# Side-chain replacements at an antibody interface with PtsN

The site on PtsN, the PTS IIA-like nitrogen regulatory protein of Gammaproteobacteria, poses a mixed chemical problem. Aliphatic side chains lie near acidic residues, basic residues and exposed backbone, so a binder must cover nonpolar surface without leaving buried polar groups unpaired. The binder here is an antibody Fv. All structures and binding effects described are computed rather than measured.

Target sequence: MKLANLLSPDCTICAAPGNSKKNILEQISVLAANKISTSSAKELLNDLIDREKLSSTGIGKGIAIPHSKIDNTEQPVAVLITTDKAVDFDAIDNKPVDIFFALFVPEDSCQQHLETLASVAKYFSDKDNSKNVRRCTSADQLYRLVANG

Starting Fv: VH: DVQLQESGPSLVKPSQTLSLTCSVTGDSITSDKWSWIRKFPGNRLEYMGYVSYSGRTDYNPSLKSRISITRDTSKNQYYLDLNSVTTEDTATYYCANYALDYWGQGTLVTVSA VL: DIVLTQSPATLSVTPGNSVSLSCRASQSVFFYLHWYQQKSHESPRLLIKAARNRMSGIPSRFSGSGSGTDFTLSINSVETEDFGMYFCQQFILSIFTFGGGTKLEIK

Numbering is sequential along each chain. Each candidate is made from, and compared with, the best design so far, called the template.

## Light-chain loops and the nonpolar surface

Binding with light-chain F30D, N53Y and L93M is predicted to worsen sharply, and the template stands. In the template, F30 in CDR-L1 rests on target L117, A118 and A121, while L93 in CDR-L3 sits among target H67, C110, H113, L114 and L117. N53 in CDR-L2 has no stable partner. The candidate cannot be placed reliably on the target. A carboxylate facing nonpolar residues is a plausible cause, but the replacements are not separated here.

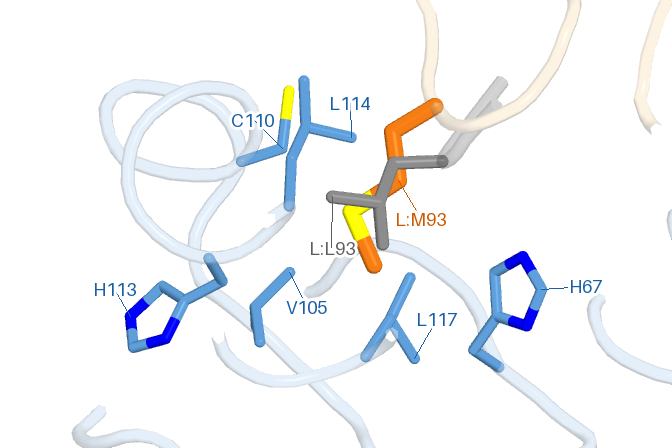
Light-chain L93M is shown with the old side chain in gray, the new one in orange and target residues, including H67, L114 and L117, in blue. Dashes in these pictures mark polar contacts in a single prediction; the text follows the consensus of the predictions, so the two can differ.

Light-chain L93E alone reads as a probable large loss in predicted affinity and is dropped. No dependable binding geometry emerges. Leucine occupies a largely nonpolar pocket, where glutamate would presumably have to shed water with little compensation.

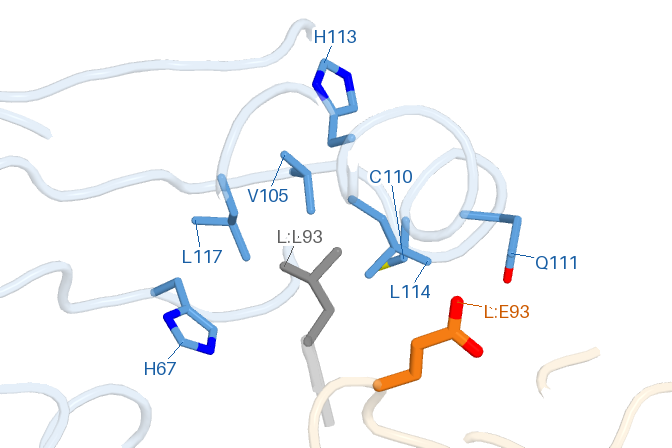
Light-chain L93E is overlaid on the earlier design's pose, near target H67, C110, L114 and L117.

The light-chain H34Y variant is expected to bind far less tightly than the template and is set aside. This CDR-L1 histidine hydrogen-bonds to the backbone of target L54, whereas the tyrosine candidate has no reliable placement. The larger ring may not fit so near the target's main chain.

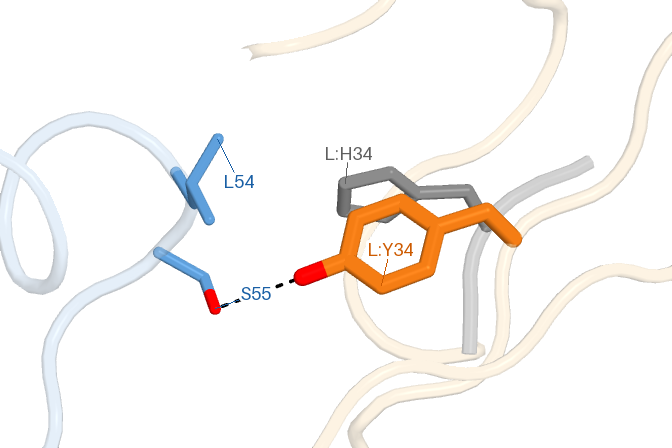
Light-chain H34Y is shown beside target L54 and S55.

Relative to the template, light-chain F31H seems to favor modelled complex formation, and it is carried forward. Both rings at this CDR-L1 position lie against target I92, so the local contact does not explain the gain. Elsewhere, heavy-chain D58 settles against target K69 and heavy-chain K64 gains a salt bridge to target D108, while light-chain L93 loses target C110.

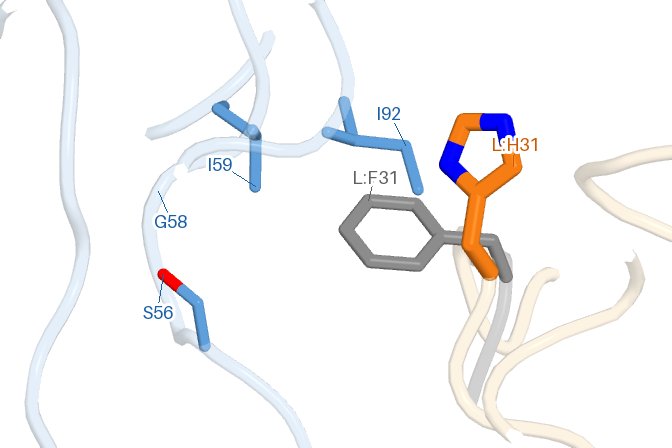
Light-chain F31H is shown with target S56, G58, I59 and I92.

In terms of predicted binding, heavy-chain T57A and Y98F with light-chain F30P make the candidate far inferior to the template, and none is kept. In CDR-H2, A57 gives up a marginal contact with target E107. In CDR-H3, F98 retains tyrosine's contacts with target D50 and L54. Proline, however, loses the packing of F30 against target I65, L117, A118 and A121. That uncovered patch is the likeliest cause, although no candidate isolates it.

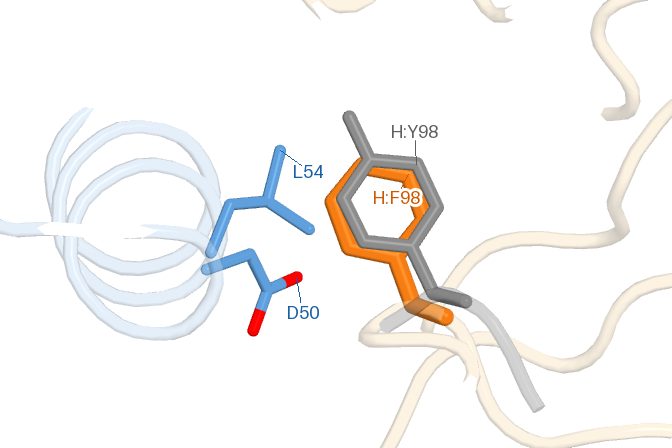
Heavy-chain Y98F is shown against target D50 and L54.

If light-chain Y32F is applied, computed binding goes up substantially, and the replacement joins the template. Tyrosine at this CDR-L1 position contacts target H67, while phenylalanine also reaches T57 and I65. Light-chain F30 adds target I59 and light-chain L93 regains target C110, though light-chain K49 leaves target L54. Removing the hydroxyl probably lets the ring settle closer without burying a polar group.

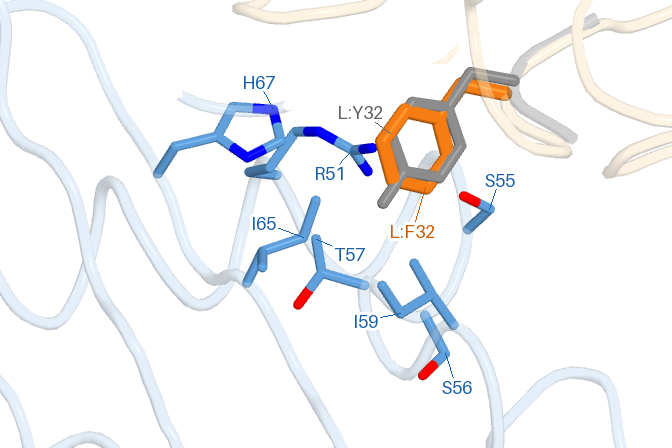
Light-chain Y32F is shown among target residues including T57, I59, I65 and H67.

## The charged surface around target D50, R51 and K69

Binding with heavy-chain K33D and light-chain F91Y and F96L is predicted to worsen greatly, so the template is unchanged. K33 in CDR-H1 forms salt bridges with target D47 and D50, and aspartate replaces these with a like charge near D50. In CDR-L3, Y91 gains hydrogen bonds to target R51 and S55, while L96 only grazes target L54, which F96 covers. The charge reversal is the most evident liability, but lost packing may contribute.

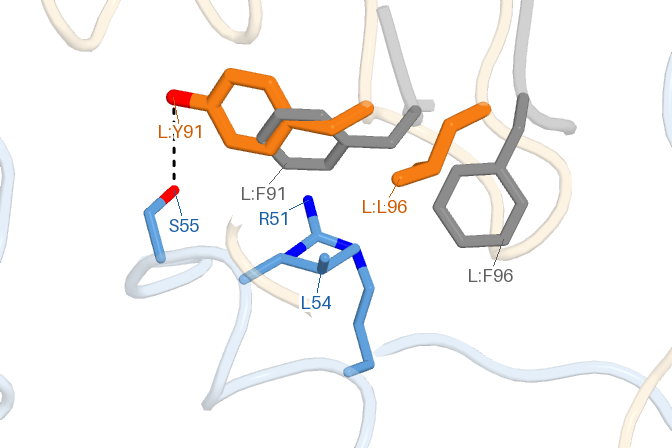
Light-chain F91Y and F96L are shown with target R51, L54 and S55.

Light-chain F91D probably makes no real difference to predicted affinity and is not adopted on its own. Phenylalanine lies against target R51, L54 and S55. Aspartate keeps the L54 contact and forms a salt bridge with R51, apparently an even trade of packing for charge pairing.

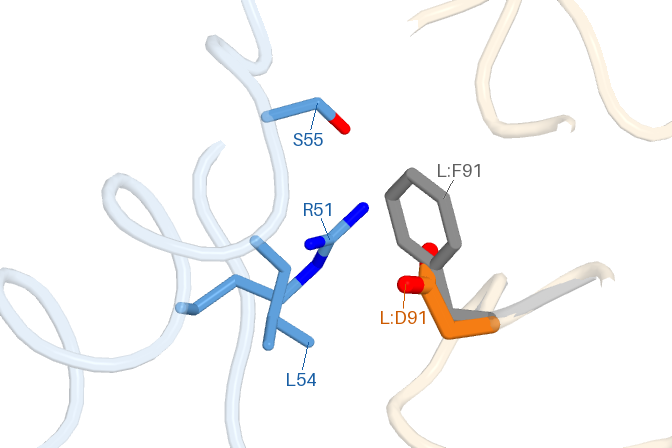
Light-chain F91D is shown near target R51, L54 and S55.

The light-chain H34L variant is expected to bind less tightly than the template and is discarded. Leucine cannot reproduce the hydrogen bond to the backbone of target L54 and scarcely reaches that residue. The salt bridge between heavy-chain K64 and target D108 also disappears. Together with H34Y, this suggests that both the size and the polarity of histidine matter.

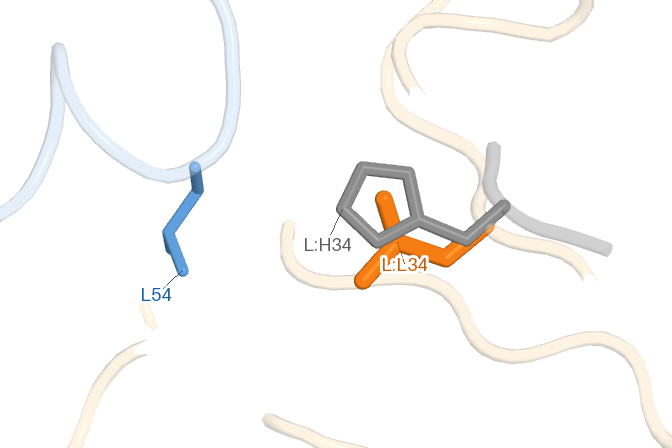
Light-chain H34L is shown beside target L54.

Relative to the template, light-chain I95Q seems to leave modelled complex formation unaffected, and isoleucine stays. Glutamine at this CDR-L3 position preserves the contact with target C110 and adds packing and a hydrogen bond to target K69. The new bond may only repay the cost of taking both groups out of water.

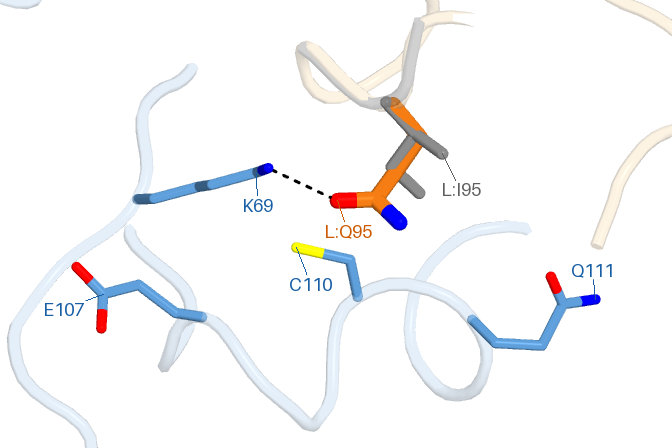
Light-chain I95Q is shown with target K69, E107, C110 and Q111.

For predicted binding, heavy-chain K33R with light-chain F91D and S94E makes the candidate superior to the template, and all three are carried forward. R33 preserves the salt bridges to target D47 and D50. D91 touches target L54, this time without a salt bridge to R51. In CDR-L3, E94 keeps serine's backbone hydrogen bond to target K69, adds a bond to that residue's backbone, and lies against both R51 and K69. Heavy-chain D32 also no longer sits close to target D50. Better charge matching is a reasonable inference, but no single replacement can take the credit.

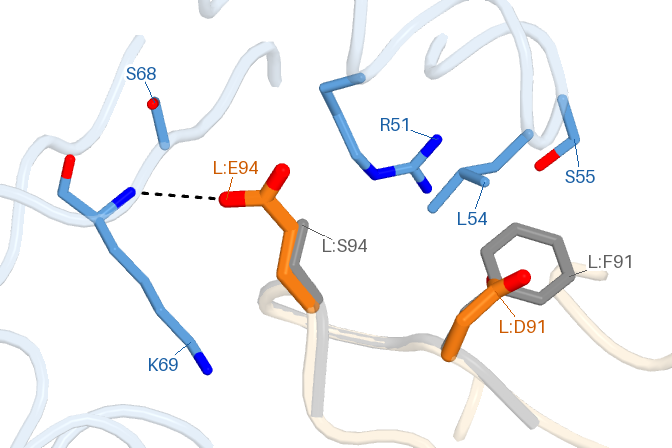
Light-chain S94E and F91D are shown with target R51, L54, S55, S68 and K69.

If heavy-chain Y53W is applied, computed binding stays flat, and tyrosine is retained. The CDR-H2 tyrosine hydrogen-bonds to target N46, whereas tryptophan only brushes N46 and D50. Light-chain R52 meanwhile gains a hydrogen bond to the backbone of target I92. The lost bond is presumably either minor or offset.

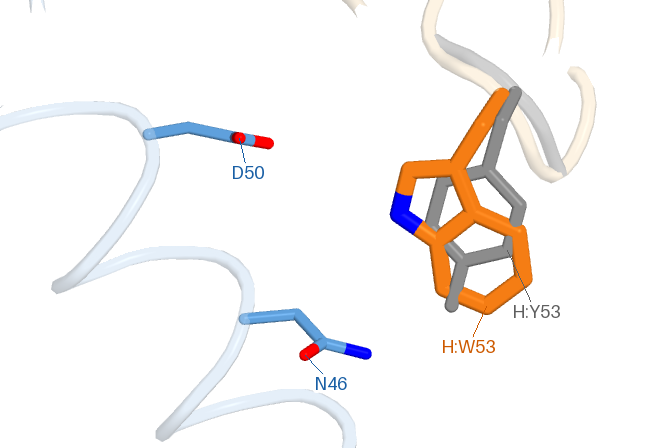
Heavy-chain Y53W is shown near target N46 and D50.

## The CDR-L3 pocket and surrounding contacts

Binding with light-chain L93M alone is predicted to hold, and the template keeps leucine. Methionine maintains the backbone hydrogen bond to target H67 and fills much the same pocket, exchanging target H113 for V105. This tolerance suggests that F30D or N53Y drove the earlier loss involving L93M, although the template has since changed.

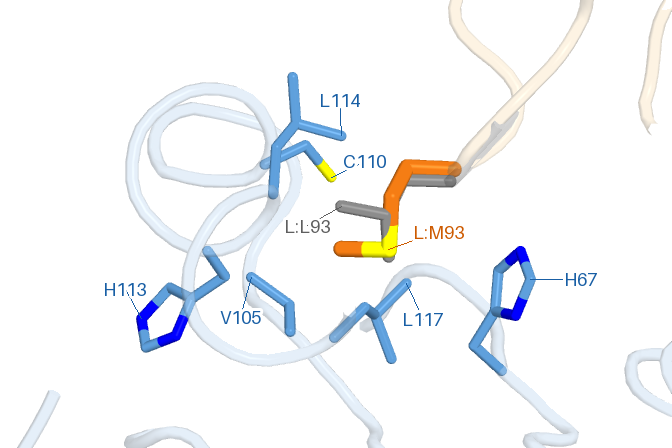
Light-chain L93M is shown among target H67, V105, C110, H113, L114 and L117.

Heavy-chain Y98W with light-chain F30Y and D91E reads as a probable loss in predicted affinity and is not kept. W98 adds contact with target R51, and E91 gains a salt bridge to R51 and a hydrogen bond to target S55. Y30 retains target I59, I65 and A121 but loses L117. A hydroxyl on that nonpolar patch, or crowding near R51, could outweigh the added contacts.

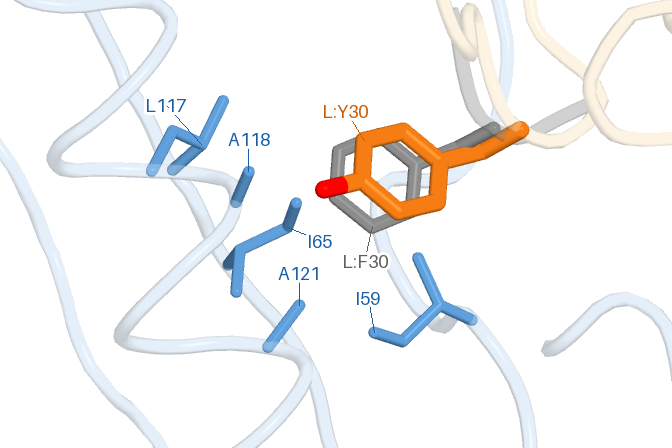
Light-chain F30Y is shown with target I59, I65, L117, A118 and A121.

The light-chain I92F variant is expected to bind about as well as the template, which stays in place. Both side chains at this CDR-L3 position cover target L114 and L117, and the ring also reaches H67. Light-chain E94 loses its hydrogen bond to the backbone of target K69, which may cancel any benefit.

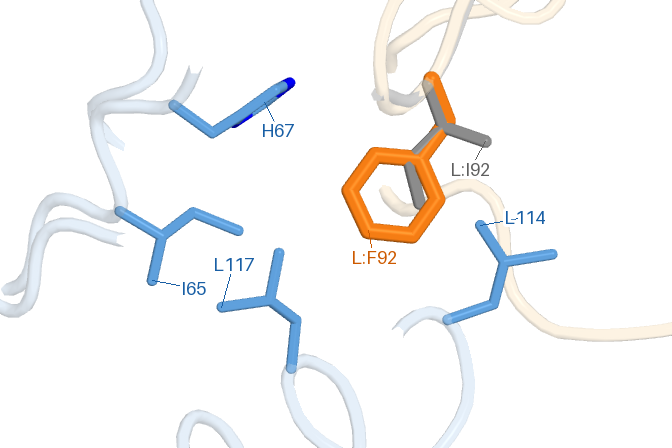
Light-chain I92F is shown against target I65, H67, L114 and L117.

Compared with the template, light-chain R52G appears to have no real effect on modelled complex formation, and arginine remains. Glycine removes the contact between this CDR-L2 position and target I92, which implies that the contact contributes little.

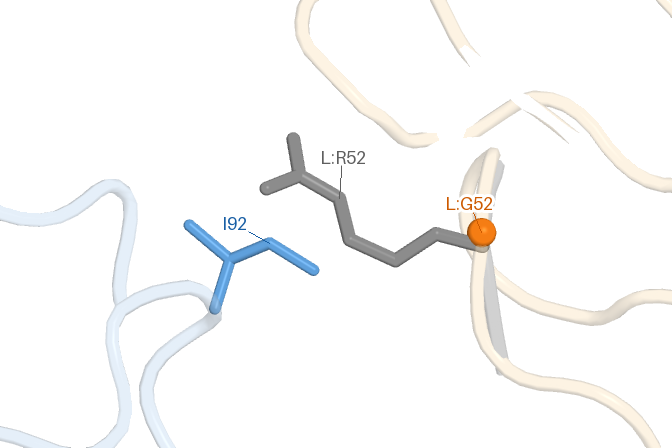
Light-chain R52G is shown beside target I92.

In predicted binding, light-chain I95V puts the candidate on par with the template and is not adopted. Isoleucine touches target C110 and Q111, while the shorter valine reaches only C110. As with glutamine, the position appears permissive.

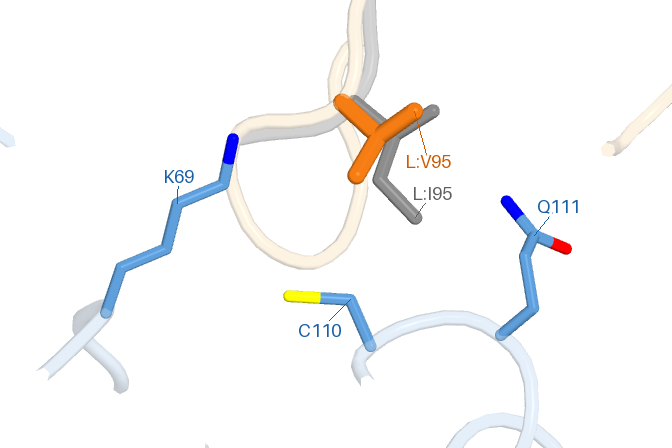
Light-chain I95V is shown with target K69, C110 and Q111.

## The interface as a whole

The best design carries heavy-chain K33R and light-chain F31H, Y32F, F91D and S94E, and it is predicted to bind far better than the starting Fv.

Final Fv: VH: DVQLQESGPSLVKPSQTLSLTCSVTGDSITSDRWSWIRKFPGNRLEYMGYVSYSGRTDYNPSLKSRISITRDTSKNQYYLDLNSVTTEDTATYYCANYALDYWGQGTLVTVSA VL: DIVLTQSPATLSVTPGNSVSLSCRASQSVFHFLHWYQQKSHESPRLLIKAARNRMSGIPSRFSGSGSGTDFTLSINSVETEDFGMYFCQQDILEIFTFGGGTKLEIK

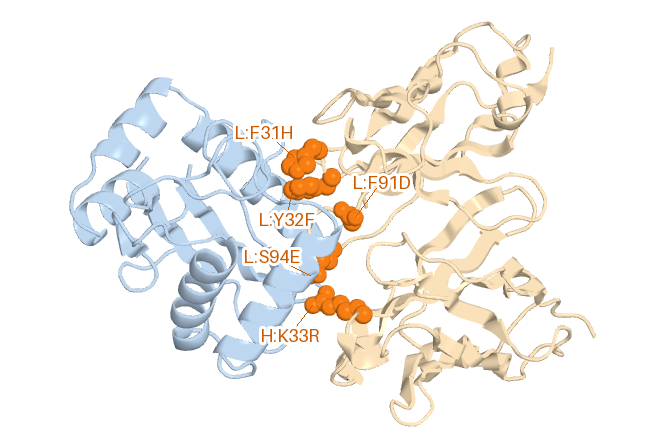
The final complex is shown with the target in pale blue, the binder in pale orange and the side chains that differ from the start as orange spheres.

The predictions favor nonpolar light-chain residues over target I59, I65, H67, L114 and L117: phenylalanine at 30 and 32, isoleucine or phenylalanine at 92, and leucine or methionine at 93. Y32F is the largest isolated gain, whereas the case for F30 rests on combined replacements. Histidine is favored at light-chain 31, where it hydrogen-bonds to the backbone of target S56 in the final model. It is also favored at light-chain 34, although its bond to target L54 is not among the final contacts.

On the charged surface, the predictions favor a basic residue at heavy-chain 33, facing target D47 and D50. In combination with arginine there, they favor acidic residues at light-chain 91 and 94, near target R51 and K69. Heavy-chain 53 and light-chain 52 and 95 tolerate the replacements tried. The predictions argue against carboxylates on the nonpolar surface, a hydroxyl at light-chain 32, tyrosine or leucine at light-chain 34 and, less certainly, losing phenylalanine at light-chain 30 or placing an acid at heavy-chain 33.